# Designing a binder for the Salmonella SPI-2 type 3 secretion system stator protein

Target, the stator protein: MSFTSLPLTEINHKLPARNIIESQWITLQLTLFAQEQQAKRVSHAIVSSAYRKAEKIIRDAYRYQREQKVEQQQELACLRKNTLEKMEVEWLEQHVKHLQDDENQFRSLVDHAAHHIKNSIEQVLLAWFDQQSVDSVMCHRLARQATAMAEEGALYLRIHPEKEALMRETFGKRFTLIIEPGFSPDQAELSSTRYAVEFSLSRHFNALLKWLRNGEDKRGSDEY

Starting binder: SLETLAKIAKKLGYKDIVEFAESVAETGDKDAMLDLFDEAFDTDDDDEKFIILLMLAALILSS

Folding the sequences together gives this model.
Amino acid sequence: MSFTSLPLTEINHKLPARNIIESQWITLQLTLFAQEQQAKRVSHAIVSSAYRKAEKIIRDAYRYQREQKVEQQQELACLRKNTLEKMEVEWLEQHVKHLQDDENQFRSLVDHAAHHIKNSIEQVLLAWFDQQSVDSVMCHRLARQATAMAEEGALYLRIHPEKEALMRETFGKRFTLIIEPGFSPDQAELSSTRYAVEFSLSRHFNALLKWLRNGEDKRGSDEY
Amino acid sequence: SLETLAKIAKKLGYKDIVEFAESVAETGDKDAMLDLFDEAFDTDDDDEKFIILLMLAALILSS
Repeated sequence: MSFTSLPLTEINHKLPARNIIESQWITLQLTLFAQEQQAKRVSHAIVSSAYRKAEKIIRDAYRYQREQKVEQQQELACLRKNTLEKMEVEWLEQHVKHLQDDENQFRSLVDHAAHHIKNSIEQVLLAWFDQQSVDSVMCHRLARQATAMAEEGALYLRIHPEKEALMRETFGKRFTLIIEPGFSPDQAELSSTRYAVEFSLSRHFNALLKWLRNGEDKRGSDEY
Repeated sequence: SLETLAKIAKKLGYKDIVEFAESVAETGDKDAMLDLFDEAFDTDDDDEKFIILLMLAALILSS
């Protein structure tokens, strides 16, 4: 500190007190200098505090932004999960409906195919049966039935009078023939002492044809 | 029973039904045709009757 900087140049009126005034003036200048240095320190402290508050505000803003971003991602993840769960439920419901529709379409296809197959079987059987003689079919069936009844002992064959010659030639030593004028030519009964089996080829063949024609009633039933 | 036939038809297709019928028809003569015809009369089960008649038709067509 220079004493030449002191404001004494213009004040002679203060000479007797000049030493006292200079001492007080120097004390005052030191006090003012100390107050100025303290004011600079306080100013620096305020600016430094302002910078720290500004840094805190910026850091808090970045933390808030980061926290908001995390919160938004969690909300998005929750929404995605809930949406996927809803879509899975909706897909399962539609899948069940599609399975039911596919089963119904398959049943309809199977029924249509079965109807066509039965019609084809009917036509083949009609053509084949027209080529067969009633006598040939009856003789084969009676022979099969006689084999099934081999343990019954005496067998009695009831036939139409028209068939007597054929059945006597074919089965005369296997069966005891009984003529039944009331039978139709395609009707026969093979009996033992225990039971009897009746045959009517036209009736049985017509029942089979009716089954083929009416099979559509049974094929279309979903009463399962 | 119909469900069983549908499963066989689905797995085999119509070609496989024909091949099955041809396998049965290998043993066939006129007596086999009449045996199948008689068995169809005696069978009350719709599925068995259908199979027997399919076999018979295949045997007739192959002869």

Every structure and binding effect described here is computed, not measured.

## Mutant 1

If we introduce E39A/D42N/L61I, should we expect the binder to improve?

Prediction: No, expect no meaningful change. Binder Glu39 gives up its salt bridge to target Arg144, and binder Asp42 its bridges to target Arg141 and Arg144. Isoleucine at 61 meets target Val124 just as leucine does. These charge pairs appear dispensable, and the starting design remains our baseline.

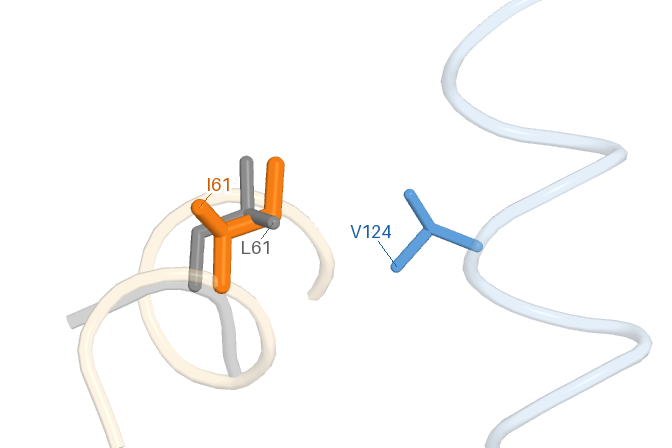
L61I beside target Val124, with the old side chain gray, the new one orange and the target blue. The close-ups each come from a single predicted structure, whose polar contacts are dashed; the text goes by what most predictions agree on, which may be fewer bonds.

## Mutant 2

How is binding affected by I8S/K11I?

Prediction: Positively. Both positions lie in the binder's first helix, and neither holds a steady target contact before or after. The binder shifts and sheds some packing elsewhere, so the contacts do not explain the gain. Both mutations enter the baseline.

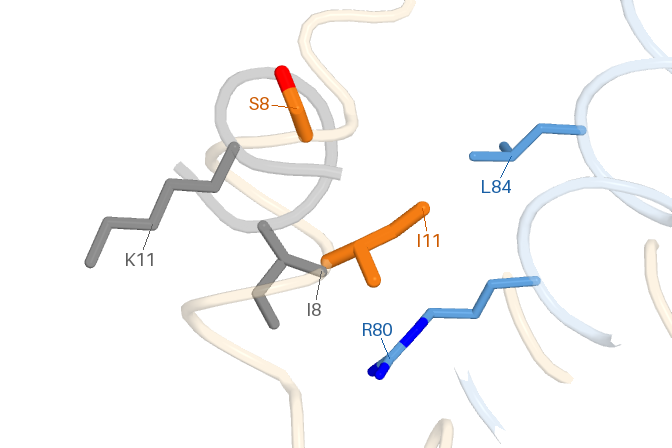
K11I and I8S with target Arg80 and Leu84, the old binder overlaid on the new pose.

## Mutant 3

What does E19D/F41Q/K49R do to recognition of the target?

Prediction: Recognition looks essentially the same. Binder Phe41 rests against target His204 and Leu208, whereas glutamine only grazes target Arg141 and His204. Arginine at 49 keeps target Trp211 and adds Leu208, perhaps compensating, while position 19 has no lasting contact. We keep the baseline.

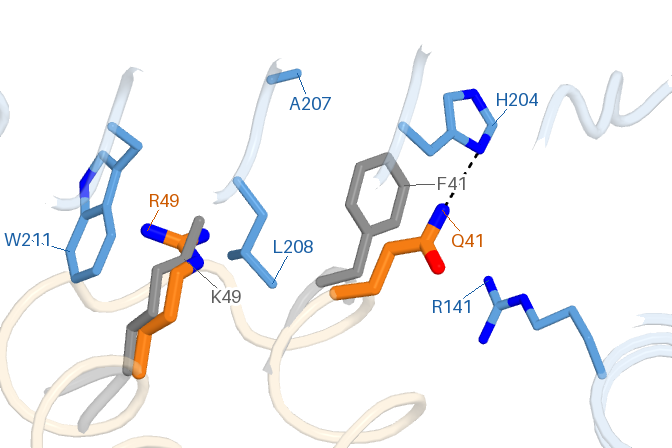
F41Q and K49R among target Arg141, His204, Leu208 and Trp211.

## Mutant 4

Briefly: L2V/L34R/D46K and binding?

Prediction: They impair it. Leu34, in the binder's third helix, nestles against target Trp128, Val137 and His140. Arginine hydrogen-bonds to target Gln132 but abandons Trp128 and Val137. Lysine at 46 still touches target Trp211 but lacks aspartate's hydrogen bond, and position 2 stays out of contact. Either loss could be responsible, and the baseline stands.

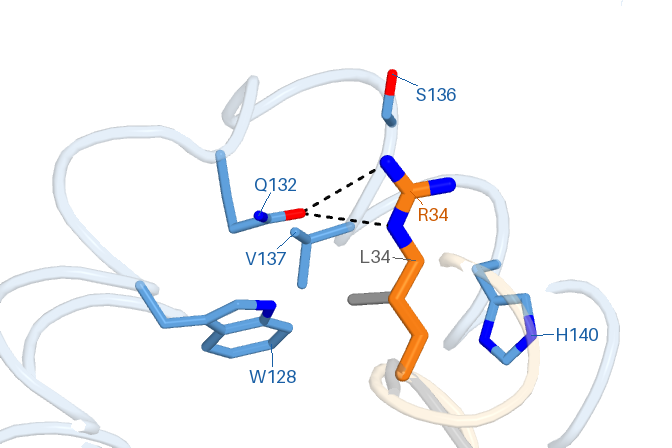
L34R among target Trp128, Gln132, Val137 and His140.

## Mutant 5

Suppose the baseline acquires K7R/F41A/F50Y: which way does binding move?

Prediction: Probably nowhere. Tyrosine at 50 keeps phenylalanine's contacts with target Ile117, Lys118, Ile121 and Trp211, reaches Leu84 and hydrogen-bonds to Glu88. Alanine at 41 only brushes target His204 and Leu208, and position 7 has no steady partner. Gain and loss may cancel, or both may be minor. The baseline is unchanged.

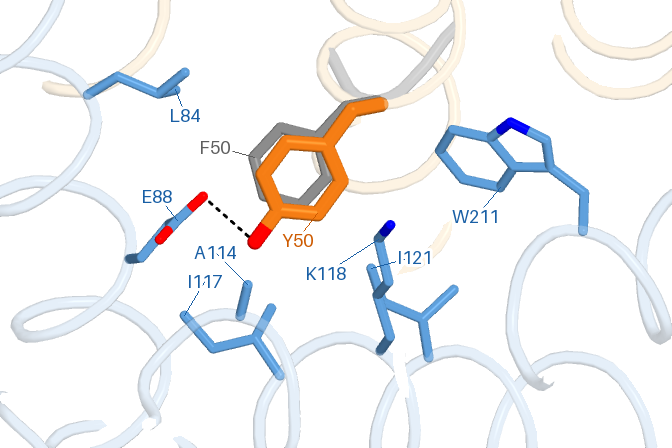
F50Y with target Leu84, Glu88, Ile117 and Trp211, the old binder overlaid on the new pose.

## Mutant 6

Compared with the baseline, does the F41P/F50L/L53Y version bind better?

Prediction: No, binding declines sharply, and we keep the baseline. No reliable complex emerges, so we must reason from the old contacts. Binder Phe50 and Leu53 both lean on target Trp211, and resizing them may spoil that fit. Proline at 41 may also distort the binder's third helix.

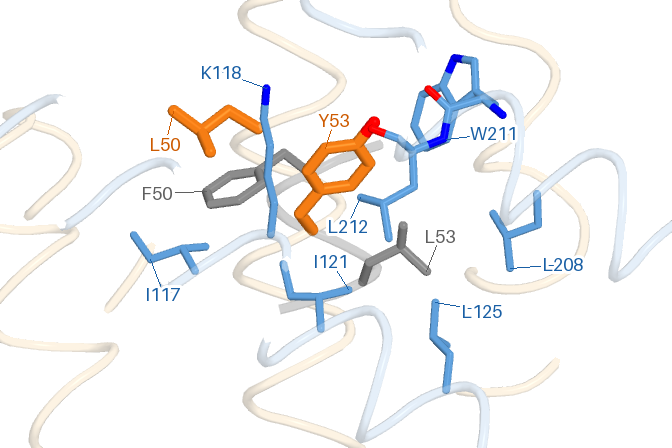
L53Y and F50L with target Ile117, Ile121, Trp211 and Leu212.

## Mutant 7

Should we expect an improvement if we introduce M33L/L34N/F41E?

Prediction: No, expect a steep decline. In the baseline, which we retain, binder Met33 and Leu34 cover target Trp128, and binder Phe41 covers target Leu208. The mutant cannot be placed with confidence. Asparagine and glutamate plausibly suit these oily surfaces poorly, since burying polar groups costs them their contact with water.

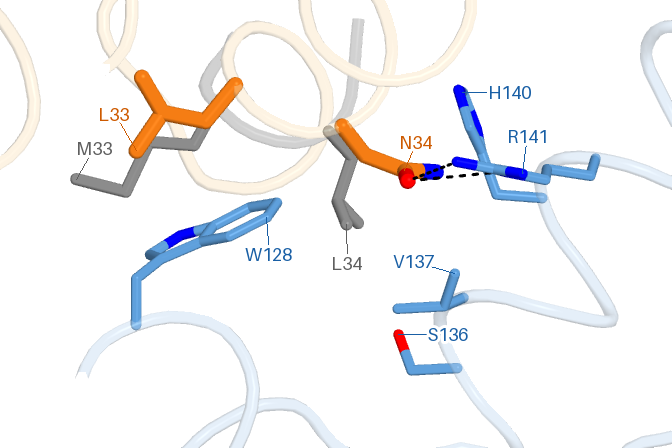
L34N and M33L with target Trp128, Val137 and His140.

## Mutant 8

How does E22D/D35N/A57L affect binding?

Prediction: Very negatively. Asparagine at 35 preserves the hydrogen bond to target His140, and position 22 has no steady contact. Ala57, in the binder's fourth helix, sits against target Val124. Leucine also reaches target Ile121, but the binder shifts and its Leu56 leaves target Leu125. The added bulk may wedge the helices apart. The baseline holds.

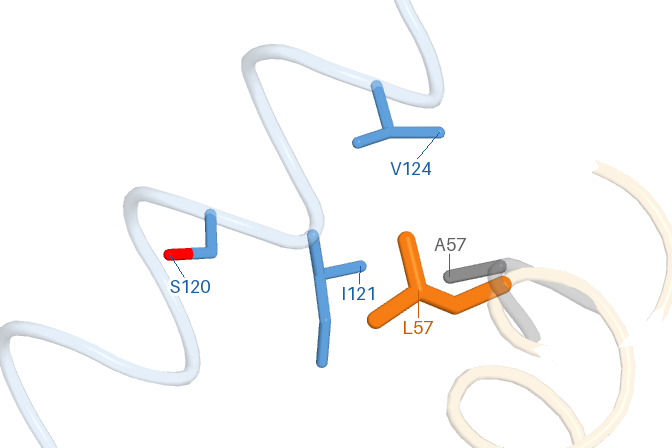
A57L beside target Ser120, Ile121 and Val124.

## Mutant 9

Can we work out how E26K/F37E/L61P changes recognition?

Prediction: Recognition suffers badly, leaving no trustworthy arrangement to inspect. Binder Phe37 normally occupies a hydrophobic patch of target Trp128, Phe129, Phe205 and Leu208, probably a poor home for glutamate's charge. Proline may also unsettle the helix where binder Leu61 meets target Val124, while binder Glu26 lies in a loop without target contacts. We carry nothing forward.

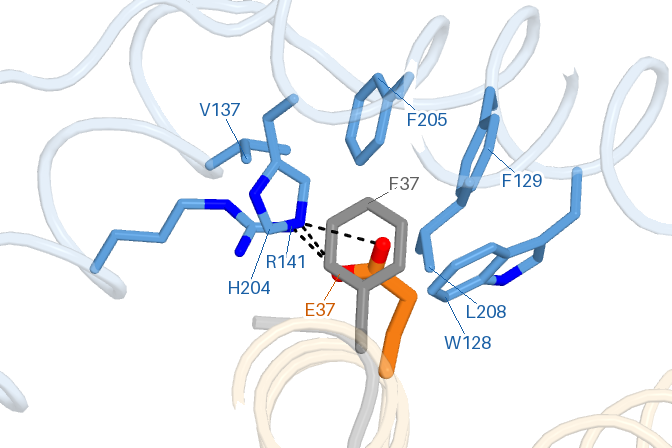
F37E among target Trp128, Phe129, Phe205 and Leu208.

## Mutant 10

In short, what does K30M/L34V do to binding?

Prediction: Impairs it. Binder Lys30 only skims the target, whereas methionine lies against target Trp128, Gln132 and Val137. Valine at 34 keeps leucine's partners and adds target Arg141. The binder shifts, however, trading its Asp38 hydrogen bond to target His140 and its Asp42 bridge to target Arg141 for other polar pairings. The contacts give no clear cause, and the baseline stays.

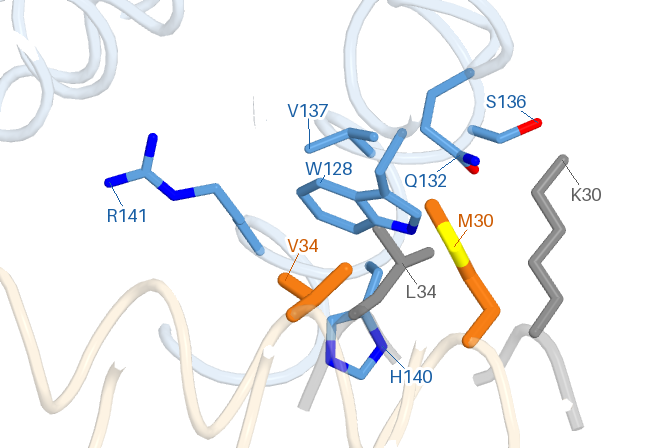
L34V and K30M with target Trp128, Gln132, Val137 and His140.

## Mutant 11

If the baseline takes on L34F/E39I/L54P, where does binding go?

Prediction: Far downward, most likely, so the baseline remains. Binder Leu34 ordinarily touches target Trp128, binder Glu39 pairs with target Arg144, and binder Leu54 meets target Ile121. Their replacements cannot be located reliably. Proline within the fourth helix is a natural suspect, so we learn little about phenylalanine at 34.

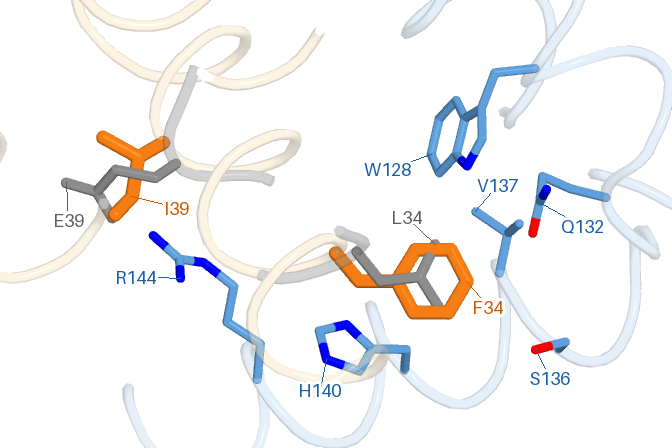
L34F and E39I with target Trp128, His140 and Arg144, the mutant overlaid on the earlier pose.

## Mutant 12

Does the T4E/L34Y/K49R version bind better than the baseline?

Prediction: Yes, binding improves greatly. Tyrosine at 34 retains leucine's contacts with target Trp128, Val137 and His140, adds Ser136 and hydrogen-bonds to Gln132. Arginine makes that bond too but sacrifices packing, so tyrosine's advantage may lie in doing both.

Binder Arg49 stays on target Trp211, and binder Glu4 now grazes target His116. As the pose shifts, binder Leu5 and Ser8 reach target Ile117, and binder Ile11 reaches target Leu109. We cannot credit one mutation alone, and all three join the baseline.

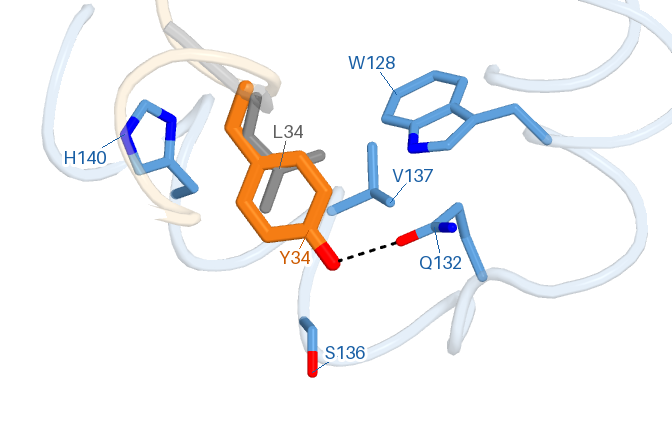
L34Y among target Trp128, Gln132, Ser136, Val137 and His140.

## Mutant 13

If we add E4V/L12Y/D42V, should the binder improve?

Prediction: No, expect a large decline. Binder Leu12 fits against target Ala113, Ala114 and Ile117; tyrosine loses these contacts, and binder Ser8 and Ile11 lose packing too. The valines give up a glancing contact with target His116 and salt bridges to Arg141 and Arg144. Since mutant 1 tolerates losing those bridges, disruption of the first helix seems the likelier cause. We retain the baseline.

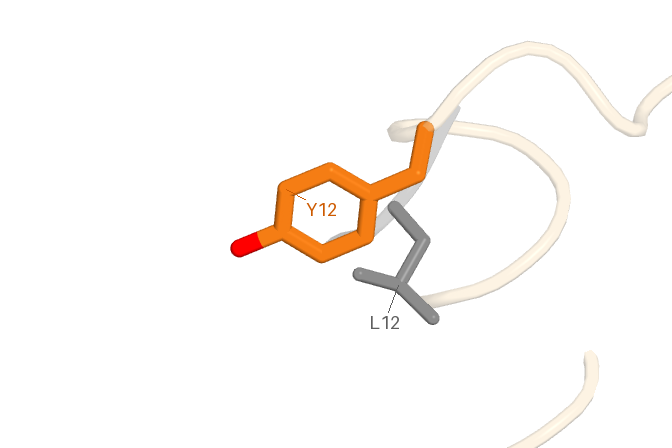
L12Y, with the old binder overlaid on the new pose and no target residue near enough to draw.

## Mutant 14

How is binding affected by V24T/T27S/M33Q?

Prediction: Positively. Glutamine at 33 lies against target Trp128 as methionine does, and its amide allows an added hydrogen bond. Binder Tyr34 gains packing against target Gln132, while binder Leu5 leaves target Ile117. Positions 24 and 27 make no steady contact, so the new bond is a plausible, though unisolated, cause. This becomes the baseline.

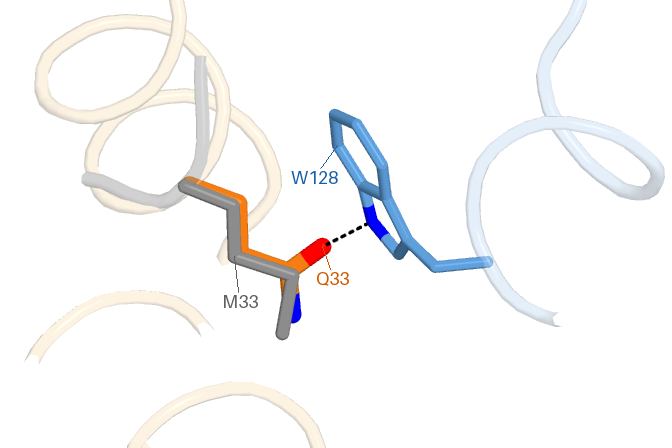
M33Q beside target Trp128.

## Mutant 15

What should we make of the effect of F37Y/L54F/A57R on recognition?

Prediction: Recognition suffers severely. Tyrosine at 37 loses target Phe129 and Val137, perhaps because its hydroxyl suits that nonpolar patch poorly. Phenylalanine at 54 keeps target Ile117 and Ile121. Arginine at 57 adds a hydrogen bond to target Ser120 but, like leucine, may be too bulky. The binder shifts and loses first-helix contacts, and the baseline stands.

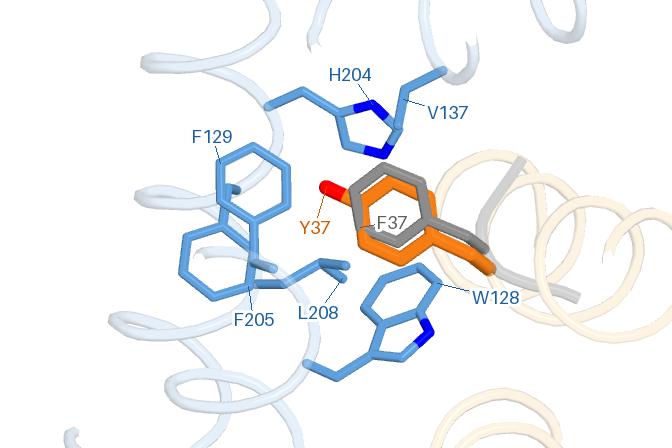
F37Y among target Trp128, Phe129, Val137, Phe205 and Leu208.

## Mutant 16

Briefly: I11E/L54Y and binding?

Prediction: They impair it greatly. Binder Ile11 touches target Leu109 and Ala113, a nonpolar surface that glutamate abandons. Tyrosine at 54 keeps target Ile121 but loses Ile117, and binder Ser8 and Leu12 also shed contacts. Charge at 11, bulk at 54 or both may dislodge the first helix. Neither mutation is kept.

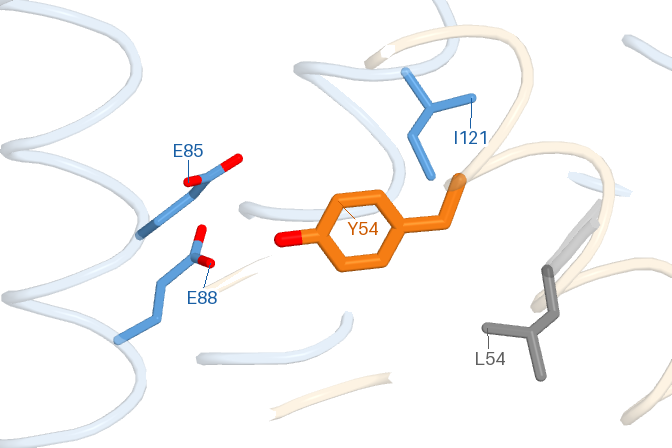
L54Y with target Glu85, Glu88 and Ile121, the old binder overlaid on the new pose.

## What does this target want from a binder?

The best design is mutant 14, which carries T4E/I8S/K11I/V24T/T27S/M33Q/L34Y/K49R and is predicted to bind far better than the starting design.

Its sequence: SLEELAKSAKILGYKDIVEFAESTAESGDKDAQYDLFDEAFDTDDDDERFIILLMLAALILSS

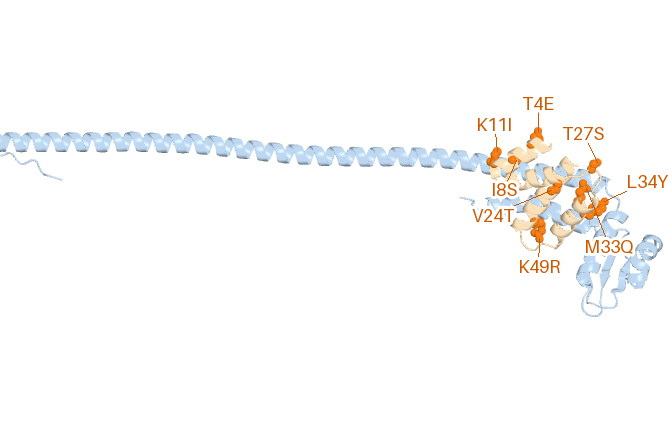
The whole final complex, target pale blue and binder pale orange, with side chains that differ from the start as orange spheres.

The predictions favor closely fitted hydrophobic packing, supplemented by hydrogen bonds that preserve it. Because mutations arrive in groups, each preference is an inference. In the binder's third helix, the favored residues are Phe37 on the target's aromatic patch, Tyr34 spanning target Trp128 and Gln132, and Gln33 bonding to target Trp128. In its first helix, aliphatic Ile11 and Leu12 cover the target from Leu109 to Ile117, while binder Ser8 hydrogen-bonds to target His116.

In the binder's fourth helix, the predictions favor an aromatic ring at 50, leucines at 53 and 54, a small alanine at 57, and Asp46 bonding to target Trp211. Binder Phe41 and the salt bridges from positions 39 and 42 look more negotiable. The predictions disfavor prolines in interface helices, charge at binder positions 11, 34 and 37, and extra bulk at 12, 54 and 57.